# Reading a Nanobody Interface on an Oxidoreductase Domain, Edit by Edit

The target is an oxidoreductase FAD/NAD(P)-binding domain-containing protein from Pseudomonadota.

Target sequence: MAYLRENIERDILCIAGGSGLAPMISIARGTFSSPRMVGRKLSFFYGARTLQDVCGLDMLTTLPQWQERGTYQAVVSGANEEDPLPEGHLRGFVHDAVAQTYGDRLQHMEIYFAGPAMMGQSLLKTLIDLKVPMDQVHFDQFY

Starting nanobody, numbered sequentially along the chain: DVQLVESGGGLVQPGGSLRLSCAASESIIRKGNMAWYRQGPGEQRELVAVISKGGIAAYADSVKGRFTISRDNAKNMVYLLMSNLRPEDTAVYYCNRGENGPWGQGTQVTVSS

Structure prediction before any mutation:
């Protein structure tokens, strides 16, 4: 089970898809409420197949200090190249978006993810390729 | 309770196959993600494969397509099937949950003609 590591100083990366939203929101709530993690930054990526499936931002923006400590990025994989996306959305898969955004800086983040099995496999492969220590990677069971 | 025991290593010719096994307390392997690492002479330990509790696997590029990680949760075992072995696969192989030990003694794999 993925659960929040409060004793670690690294900034937090949460990556969710499908039913993995709930456990990743729980990590975010814990990060923002913990007296041991005051000021800790959190980046939240949500991978969706369609624009209609994008969700989670409304739950995050209610967290105290979200504007100072948090970012949210939706990544939509099923949109055609010619179809427009709303401002602030990325096209493609979440594992590619995370790698493009952070690169080898992922080695210095505490990473939590939950979602569909194929998303999890792609994320693990990406993290292995970028040599992220597995002790910093926490993922829920893929259902 | 965190004793990890690797086995199944040996001397094999290039192109050969070996199956490594990892045993530990039932609570460690059955309940969590597991990985295989290797350390060649004078080298840092590197991750070669990881498998989630639910059976989703990923591999380092150096072994992709040749190695298969698997698990048997009922037997509390993790395995590494190594095929088409090359001399550069020569290393001590370890299983672990992550990188923060404790490490077992490992099992030596030597690929030589």
């Amino acid at each position: 089970m993925a659960y929040l590591r409060e004793n670690i100083e690294r900034d937090i990366l949460c990556i969710a898809g499908g039913s993995g939203l709930a456990p990743m929101i729980s990590i975010a709530r814990g990060t923002f409420s913990s007296p041991r993690m005051v000021g800790r930054k959190l980046s939240f990526f949500y991978g969706a197949r369609t624009l209609q499936d994008v969700c989670g931002l409304d739950m995050l923006t209610t967290l105290p200090q979200w504007q100072e400590r948090g970012t949210y990025q939706a990544v939509v994989s099923g949109a055609n190249e010619e179809d427009p996306l709303p401002e602030g959305h990325l096209r493609g898969f979440v594992h590619d978006a995370v790698a493009q955004t952070y690169g080898d800086r992922l080695q210095h983040m505490e990473i939590y993810f939950a979602g569909p099995a194929m998303m999890g496999q792609s994320l693990l492969k990406t993290l292995i390729d970028l040599k992220v220590p597995m002790d910093q990677v926490h993922f829920d069971q893929f259902y | 309770d965190v004793q990890l025991v690797e086995s199944g290593g040996g001397l094999v010719q290039p192109g050969g196959s070996l199956r490594l096994s990892c045993a530990a307390s039932e609570s460690i392997i059955r309940k969590g993600n597991m990985a295989w690492y290797r350390q060649g002479p004078g080298e840092q330990r590197e991750l070669v494969a990881v498998i989630s509790k639910g059976g989703i696997a990923a591999y380092a590029d150096s072994v992709k397509g040749r190695f298969t990680i698997s698990r048997d949760n009922a037997k509390n075992m993790v395995y590494l099937l190594m095929s088409n072995l090359r001399p550069e696969d020569t290393a001590v192989y370890y299983c672990n949950r992550g990188e923060n030990g404790p490490w077992g003694q490992g099992t030596q794999v030597t690929v030589s003609s």

Every structure and every binding effect described here is computed by a model, not measured at the bench.

## 1. p.Ala58Asp + p.Glu99Arg

What happens when an acid replaces the small Ala58 in CDR2 and a base replaces the acidic Glu99 in CDR3?

Prediction: the pair is predicted to weaken binding greatly, so the template stays as it is. In the template, binder Ala58 rests against target Leu124 and Lys125, while Glu99 touches target Pro133 and bonds through its backbone to Asp135. The model places neither new residue reliably. One inference is that a charged, larger Asp58 suits the greasy side of Leu124 poorly, even with Lys125 nearby.

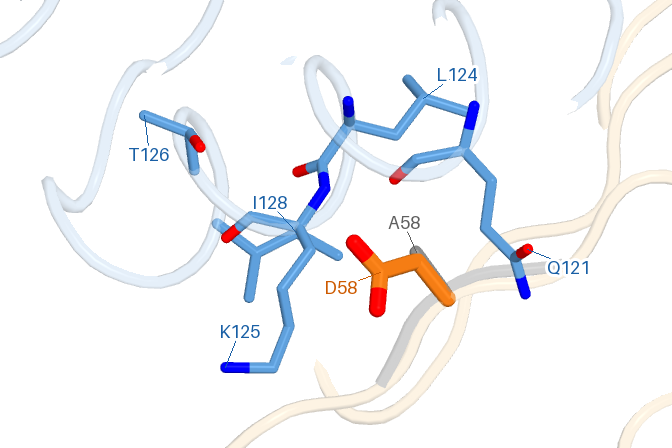
Close-up of p.Ala58Asp laid onto the earlier design's pose, with the old side chain gray, the new one orange, and target residues Gln121, Leu124, Lys125, Thr126 and Ile128 blue. Throughout, dashed lines are the polar contacts of just the one model drawn; the text goes by what most predictions agree on, which may be fewer bonds.

## 2. p.Ala58Pro + p.Glu99Lys

Suppose position 58 becomes proline, uncharged but rigid, and position 99 becomes lysine. How does the nanobody fare?

Prediction: this pair, too, is predicted to be very harmful, and the template is kept. The contacts at stake are the same: Ala58 against target Leu124 and Lys125, and Glu99 beside Pro133 and Asp135. Again the new residues have no trustworthy position. Proline is bulkier and stiffer than alanine, which may be what this spot resists, but the two edits cannot be separated.

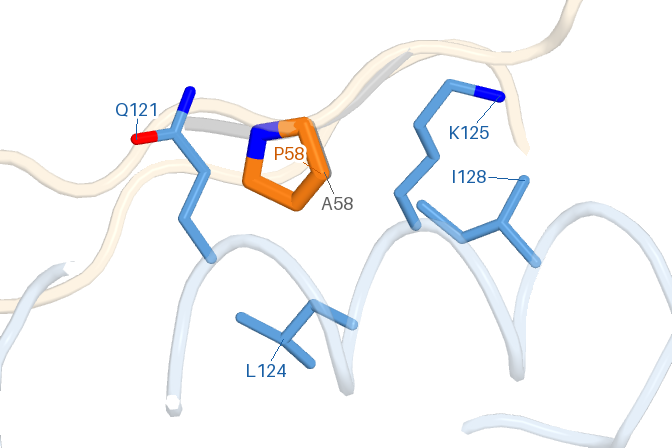
Close-up of p.Ala58Pro, with target residues Gln121, Leu124, Lys125 and Ile128 drawn.

## 3. p.Lys53Gln + p.Ile56Ser

Both edits now fall in CDR2: Lys53 loses its charge and Ile56 its greasy side chain. Does the loop still do its job?

Prediction: binding is predicted to weaken, and the edits are not carried forward. In the template, binder Lys53 lies along target Gln141, and Ile56 sits against Gln121 and Phe142. The model gives no dependable contacts for Gln53 or Ser56. A likely reason is that serine, small and polar, offers Phe142 much less greasy surface than isoleucine does.

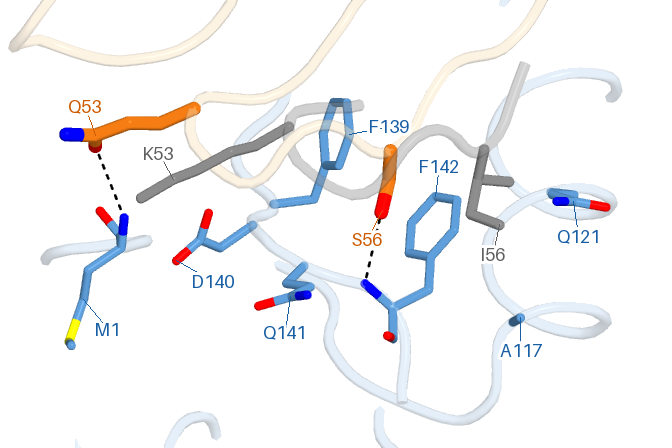
Close-up of p.Ile56Ser and p.Lys53Gln, with target residues Met1, Ala117, Gln121, Phe139, Asp140, Gln141 and Phe142 drawn.

## 4. p.Ser52Ala + p.Ala58Ile

If position 58 faces a leucine, would a greasier residue there help, with Ser52 trimmed to alanine at the same time?

Prediction: the pair is predicted to be harmful, and the template holds. Before the edits, binder Ser52 touches target Phe142, and Ala58 meets Leu124 and Lys125. Afterward, neither position can be placed with confidence. Isoleucine matches Leu124 in greasiness but is much larger than alanine, so crowding is a plausible cause.

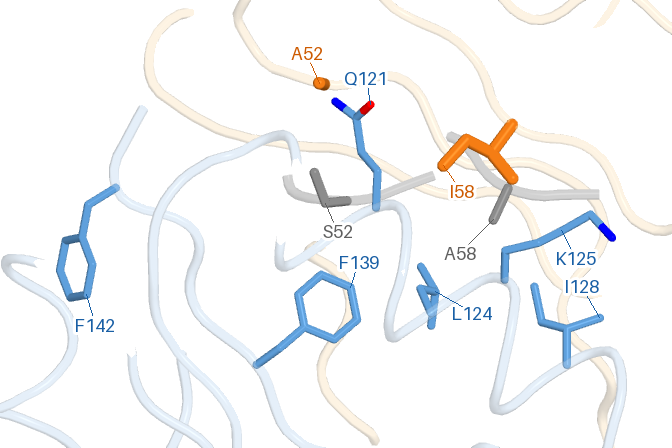
Close-up of p.Ala58Ile and p.Ser52Ala, with target residues Gln121, Leu124, Lys125, Ile128, Phe139 and Phe142 drawn.

## 5. p.Gly54Ser + p.Gly101Ser

Two glycines, one in CDR2 and one in CDR3, each become serine. What can such small additions do?

Prediction: together they are predicted to strengthen binding greatly, and the design with both serines becomes the template. Neither glycine has a steady contact with the target. The serines themselves add little, Ser54 grazing target Phe142 and Ser101 grazing Asp135. The larger change is at binder Glu99, whose side chain now hydrogen-bonds to the backbone of Met134 and Asp135, while framework Lys64 leaves the like-charged Lys125. Serine is less flexible than glycine, so steadier loops may contribute, though the share of each edit is unknown.

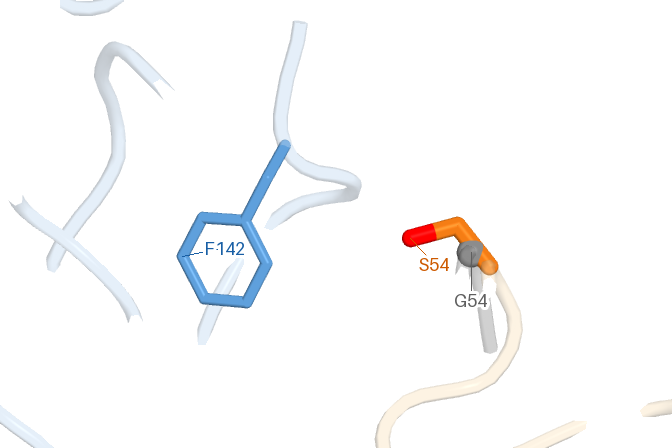
Close-up of p.Gly54Ser, with target residue Phe142 drawn.

## 6. p.Asn33Asp + p.Glu99Lys

Asn33 in CDR1 gains a negative charge, while Glu99 in CDR3 is swapped for a positive one. Is the exchange tolerated?

Prediction: it is predicted to weaken binding severely, so the template does not change. There, binder Asn33 sits against target Phe139, and Glu99 contacts Pro133 and Met134 while bonding to the backbone of Met134 and Asp135. Neither replacement settles into a reliable position. A charge pressed against the aromatic Phe139 is a poor match, which may account for part of the loss.

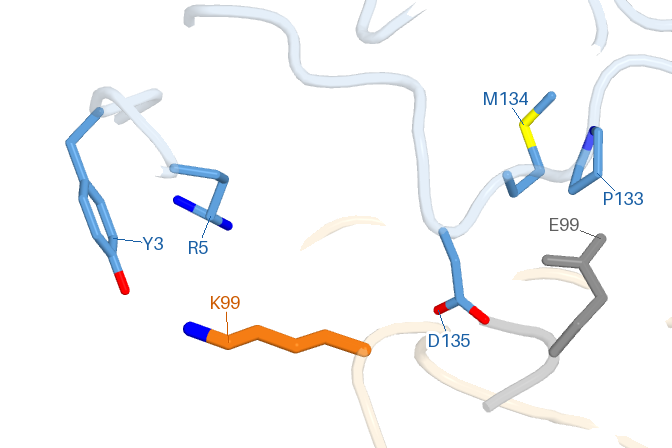
Close-up of p.Glu99Lys laid onto the earlier design's pose, with target residues Tyr3, Arg5, Pro133, Met134 and Asp135 drawn.

## 7. p.Asn100Ser + p.Ser101Lys

Target Asp135 is acidic. Could a lysine at position 101 exploit that, with Asn100 shortened to serine alongside it?

Prediction: the edits are predicted to be harmful, and they are dropped. In the template, binder Asn100 holds Asp135 through both its backbone and its side chain. Ser100 only grazes that residue, and Lys101 finds no steady partner. Glu99 also loses its side-chain bonds to the backbone of Met134 and Asp135. Serine is shorter than asparagine, which probably explains the weaker hold at position 100.

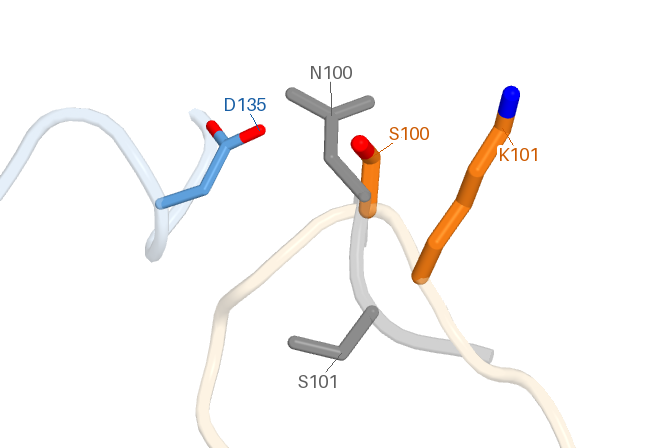
Close-up of p.Asn100Ser and p.Ser101Lys, with target residue Asp135 drawn.

## 8. p.Gly98Asp + p.Glu99Pro

What if the acid in CDR3 moves one place back, to position 98, and a proline takes position 99?

Prediction: this is predicted to be very harmful, leaving the template in place. Binder Gly98 has only a light contact with target Asp135, whereas Glu99 has several, reaching Pro133, Met134 and Asp135. The model cannot place either new residue dependably. Proline lacks the polar side chain that Glu99 uses for hydrogen bonds, a loss that fits the outcome.

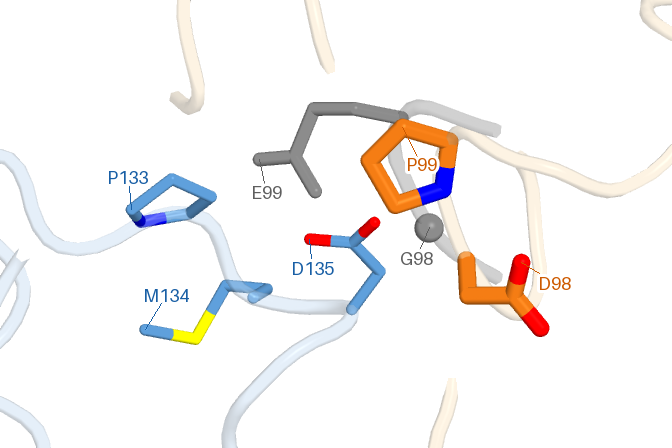
Close-up of p.Glu99Pro and p.Gly98Asp, with target residues Pro133, Met134 and Asp135 drawn.

## 9. p.Tyr59Phe + p.Gly98Leu

Here Tyr59 at the end of CDR2 loses its hydroxyl, and Gly98 in CDR3 becomes a large greasy residue. Do the two make a better surface?

Prediction: binding is predicted to weaken greatly, and the template remains. Phe59 keeps the light contacts of Tyr59 with target Lys125 and Ile128 and adds one with Asp129. Leu98 does gain contact with target Met134 and Phe139. Yet binder Val50 loses Leu124, and Glu99 gives up Pro133 and its bond to the Met134 backbone, pairing with target Arg5 instead. Leucine's bulk, where glycine had none, may push these neighbors away.

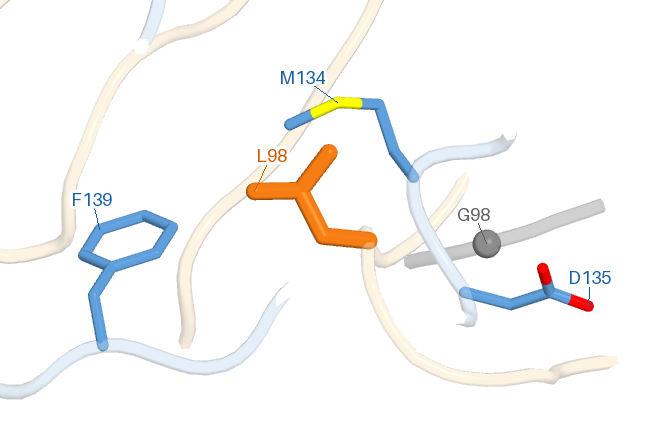
Close-up of p.Gly98Leu, with target residues Met134, Asp135 and Phe139 drawn.

## 10. p.Lys53Asp + p.Ala57Arg

Back in CDR2, Lys53 turns acidic and Ala57 turns long and basic. Which way does the balance tip?

Prediction: the pair is predicted to be very harmful and goes no further. In this template binder Lys53 has no steady contact with the target, but the backbone of Ala57 bonds to target Gln121. Neither new residue has a convincing position. Arginine is far larger than alanine and may not fit so close to the target, though Asp53 could equally be to blame.

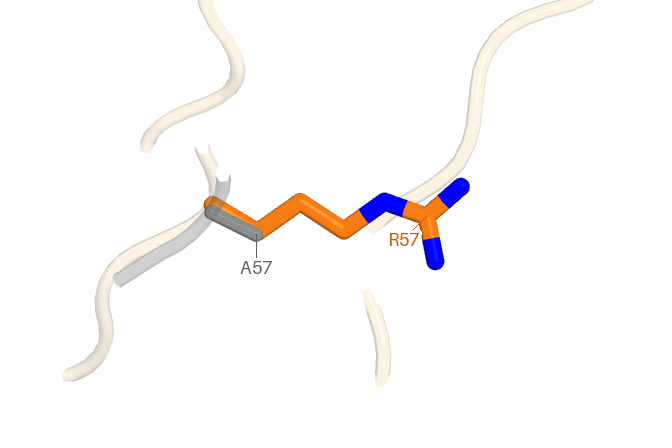
Close-up of p.Ala57Arg, where no target residue is close enough to be drawn.

## 11. p.Ser52Gly + p.Ile56Ser

Ser52 now shrinks to glycine while Ile56 becomes serine. Can CDR2 manage with less side chain?

Prediction: the edits are predicted to weaken binding greatly, and the template is retained. Binder Ile56 had rested on target Ala117 and Gln121. Ser56 turns to Phe142 instead, touching it and bonding to its backbone. Gly52 keeps light contact with Phe139 and Asp140, but Glu99 loses its bonds to Asp135. A small polar serine is a weak substitute for isoleucine's greasy contact with Ala117, which may be the root of the trouble.

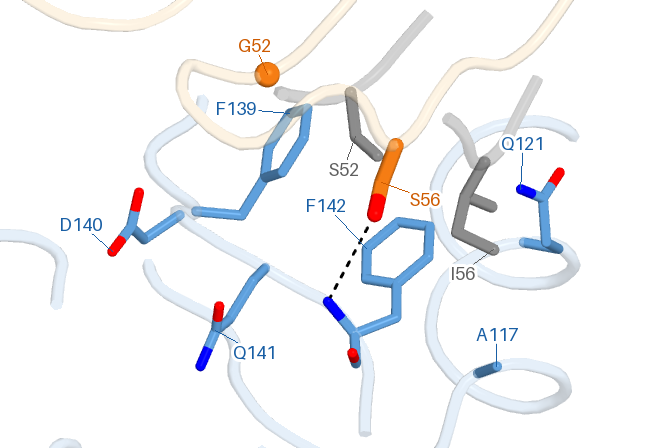
Close-up of p.Ile56Ser and p.Ser52Gly, with target residues Ala117, Gln121, Phe139, Asp140, Gln141 and Phe142 drawn.

## 12. p.Lys31Arg + p.Ser52Gly

Glycine at position 52 returns, this time beside a Lys31 to arginine edit in CDR1. Does the company it keeps matter?

Prediction: this pair is predicted to strengthen binding, by a plain margin, and becomes the template. Arg31 makes light contact with target Gln141, where Lys31 had no steady partner. Gly52 trades the fuller contact of Ser52 with Phe139 for slight ones with Phe139 and Asp140. Nearby, binder Val50 gains Met134, and the backbone of Lys53 bonds to Asp140. Glycine's small size may let the loop settle closer. The result also shifts suspicion for round 11 toward Ile56Ser, without proving it.

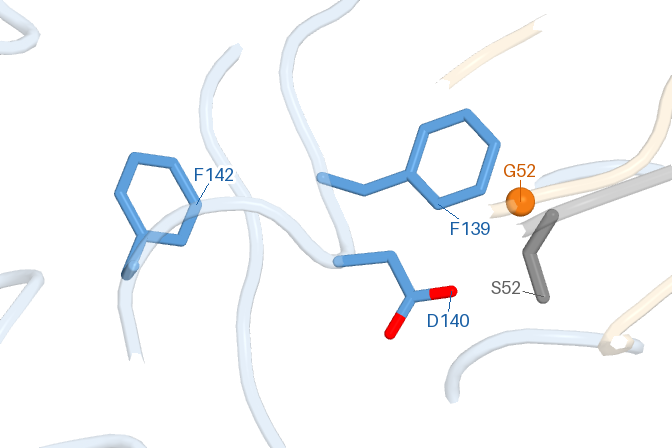
Close-up of p.Ser52Gly, with target residues Phe139, Asp140 and Phe142 drawn.

## 13. p.Asn33Leu + p.Lys53Arg

Would a greasy residue at 33 and a different base at 53 improve on this?

Prediction: the edits are predicted to be harmless, with binding about the same, so the template is not replaced. Leu33 keeps the contact with target Phe139 and adds Met134. Arg53 keeps the backbone bond to Asp140 and adds one from its side chain to the backbone of that same residue. The contacts do not show why these gains bring no predicted benefit.

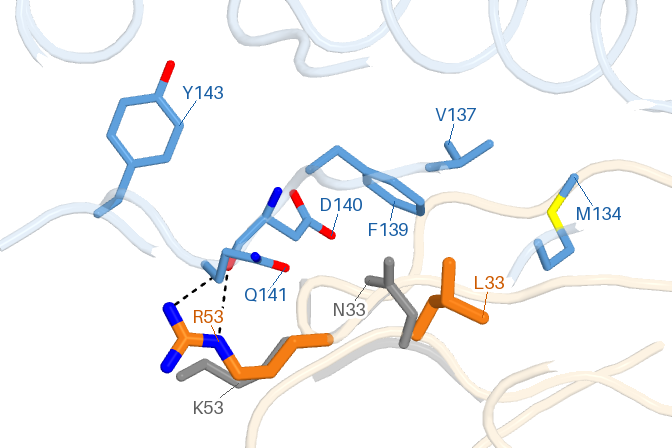
Close-up of p.Asn33Leu and p.Lys53Arg, with target residues Met134, Val137, Phe139, Asp140, Gln141 and Tyr143 drawn.

## 14. p.Asn33Arg + p.Glu99Asp

Can a long arginine at 33 make up for whatever an acid one carbon shorter does at 99?

Prediction: the pair is predicted to weaken binding, and the template stands. Arg33 is busy: it touches target Met134 and Phe139, and its side chain bonds to the backbone of Met134 and Val137. Asp99, however, only skims Asp135, and binder Ser54 loses its bonds to Asp140. The shorter reach of aspartate is a reasonable explanation for the loss at position 99, since the charge is unchanged.

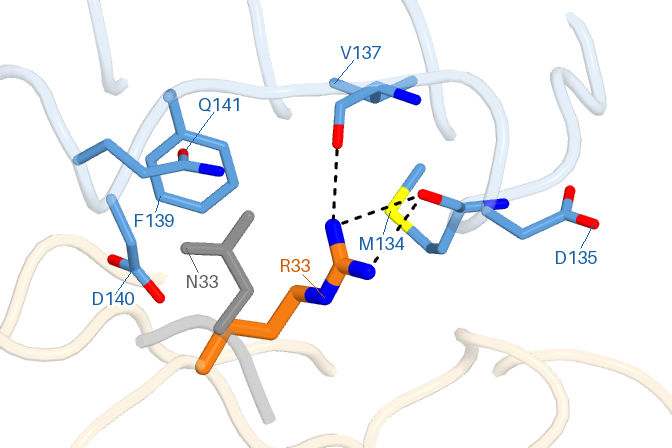
Close-up of p.Asn33Arg, with target residues Met134, Asp135, Val137, Phe139, Asp140 and Gln141 drawn.

## 15. p.Lys53His + p.Ala58Leu

Position 58 is tested with leucine, and Lys53 becomes histidine. Does the nanobody keep its footing?

Prediction: the edits are predicted to be very harmful, and the template is unchanged. The whole binder shifts on the target. Leu58 touches Gln121 and Leu124 but gives up Lys125, and His53 loses the backbone bond to Asp140. Binder Val50 parts from Met134, and Ile56 from Ala117. The bulk of leucine where alanine sat could force such a shift.

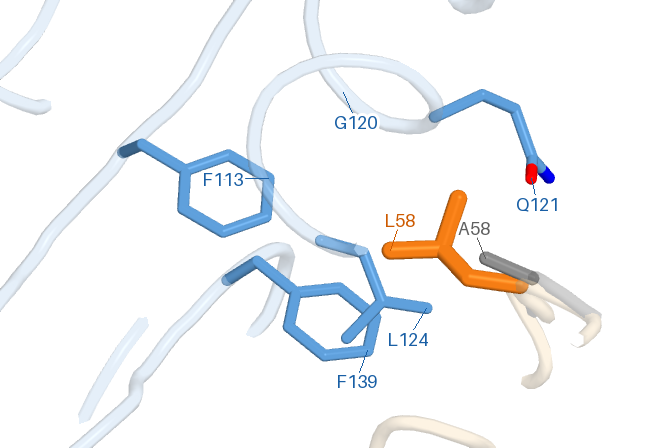
Close-up of p.Ala58Leu with the old binder laid onto the new pose, and target residues Phe113, Gly120, Gln121, Leu124 and Phe139 drawn.

## 16. p.Lys53Leu + p.Ala58Val

Valine is only modestly larger than alanine. Is it small enough for position 58, with leucine at 53?

Prediction: binding is predicted to weaken, and the template is kept. Val58 touches more of the target than Ala58 did, reaching Gln121, Leu124, Lys125 and Ile128, and Leu53 adds contact with Gln141. The costs lie next door: binder Ala57 loses its backbone bond to Gln121, Ile56 its contact with Ala117, and Glu99 its side-chain bond to the Asp135 backbone. Even valine's modest extra size may disturb these neighbors.

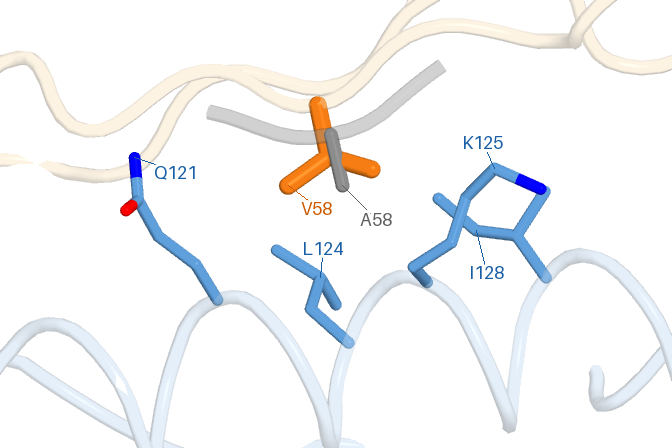
Close-up of p.Ala58Val, with target residues Gln121, Leu124, Lys125 and Ile128 drawn.

## The best design

The best design overall is the template set in round 12, which carries p.Lys31Arg + p.Ser52Gly + p.Gly54Ser + p.Gly101Ser. It is predicted to bind far more strongly than the starting nanobody.

Best design: DVQLVESGGGLVQPGGSLRLSCAASESIIRRGNMAWYRQGPGEQRELVAVIGKSGIAAYADSVKGRFTISRDNAKNMVYLLMSNLRPEDTAVYYCNRGENSPWGQGTQVTVSS

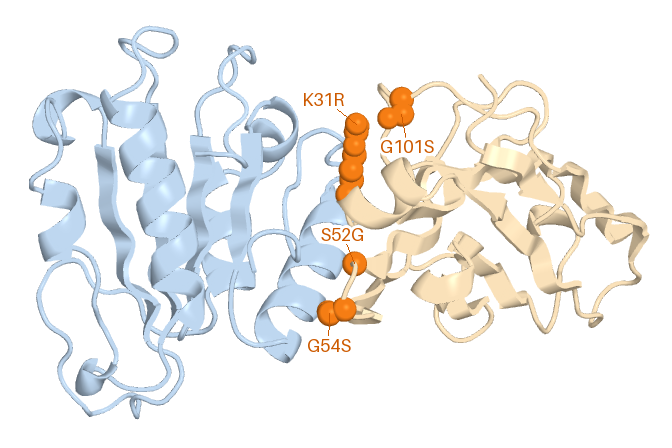
The whole final complex, target pale blue and binder pale orange, with the side chains that differ from the start shown as orange spheres.

## What this target wants from a binder

The predictions favor a nanobody that covers two neighboring surfaces: a helical stretch from Ala117 to Asp129, and a loop from Pro133 to Gln141.

On the helix, they favor keeping alanine at binder position 58. Asp, Pro, Ile, Leu and Val all appear in weaker designs, and all are larger, though each came with a second edit. Position 56 favors a greasy isoleucine; serine fares worse both times, again in pairs. Position 57 works through its backbone, and its one replacement, arginine, belongs to a much weaker design. Leu47, Val50 and Asp61, which forms a salt bridge with target Lys125, also contribute, but they are never varied.

On the loop, glutamate at 99 looks central, since its side chain and backbone both bond there. Arg, Lys, Pro and Asp all accompany losses, so neither the charge nor the length seems free to change. Asn100 holds Asp135, and its one replacement, serine, comes with a weaker design. Gly98 is best left small, as far as two paired edits can tell. Position 33 accepts asparagine, and apparently leucine, whereas its charged versions appear only alongside changes at Glu99 and remain unresolved. Position 53 accepts lysine or arginine; Gln, Asp, His and Leu occur in weaker designs, with the blame shared.

Serine at 54 and 101, and arginine at 31 with glycine at 52, are favored as pairs. What to avoid, on these predictions, is bulk at 58, polarity at 56 and any substitute tried so far for Glu99. New contacts alone are no guarantee: several weaker designs gain some while losing others nearby.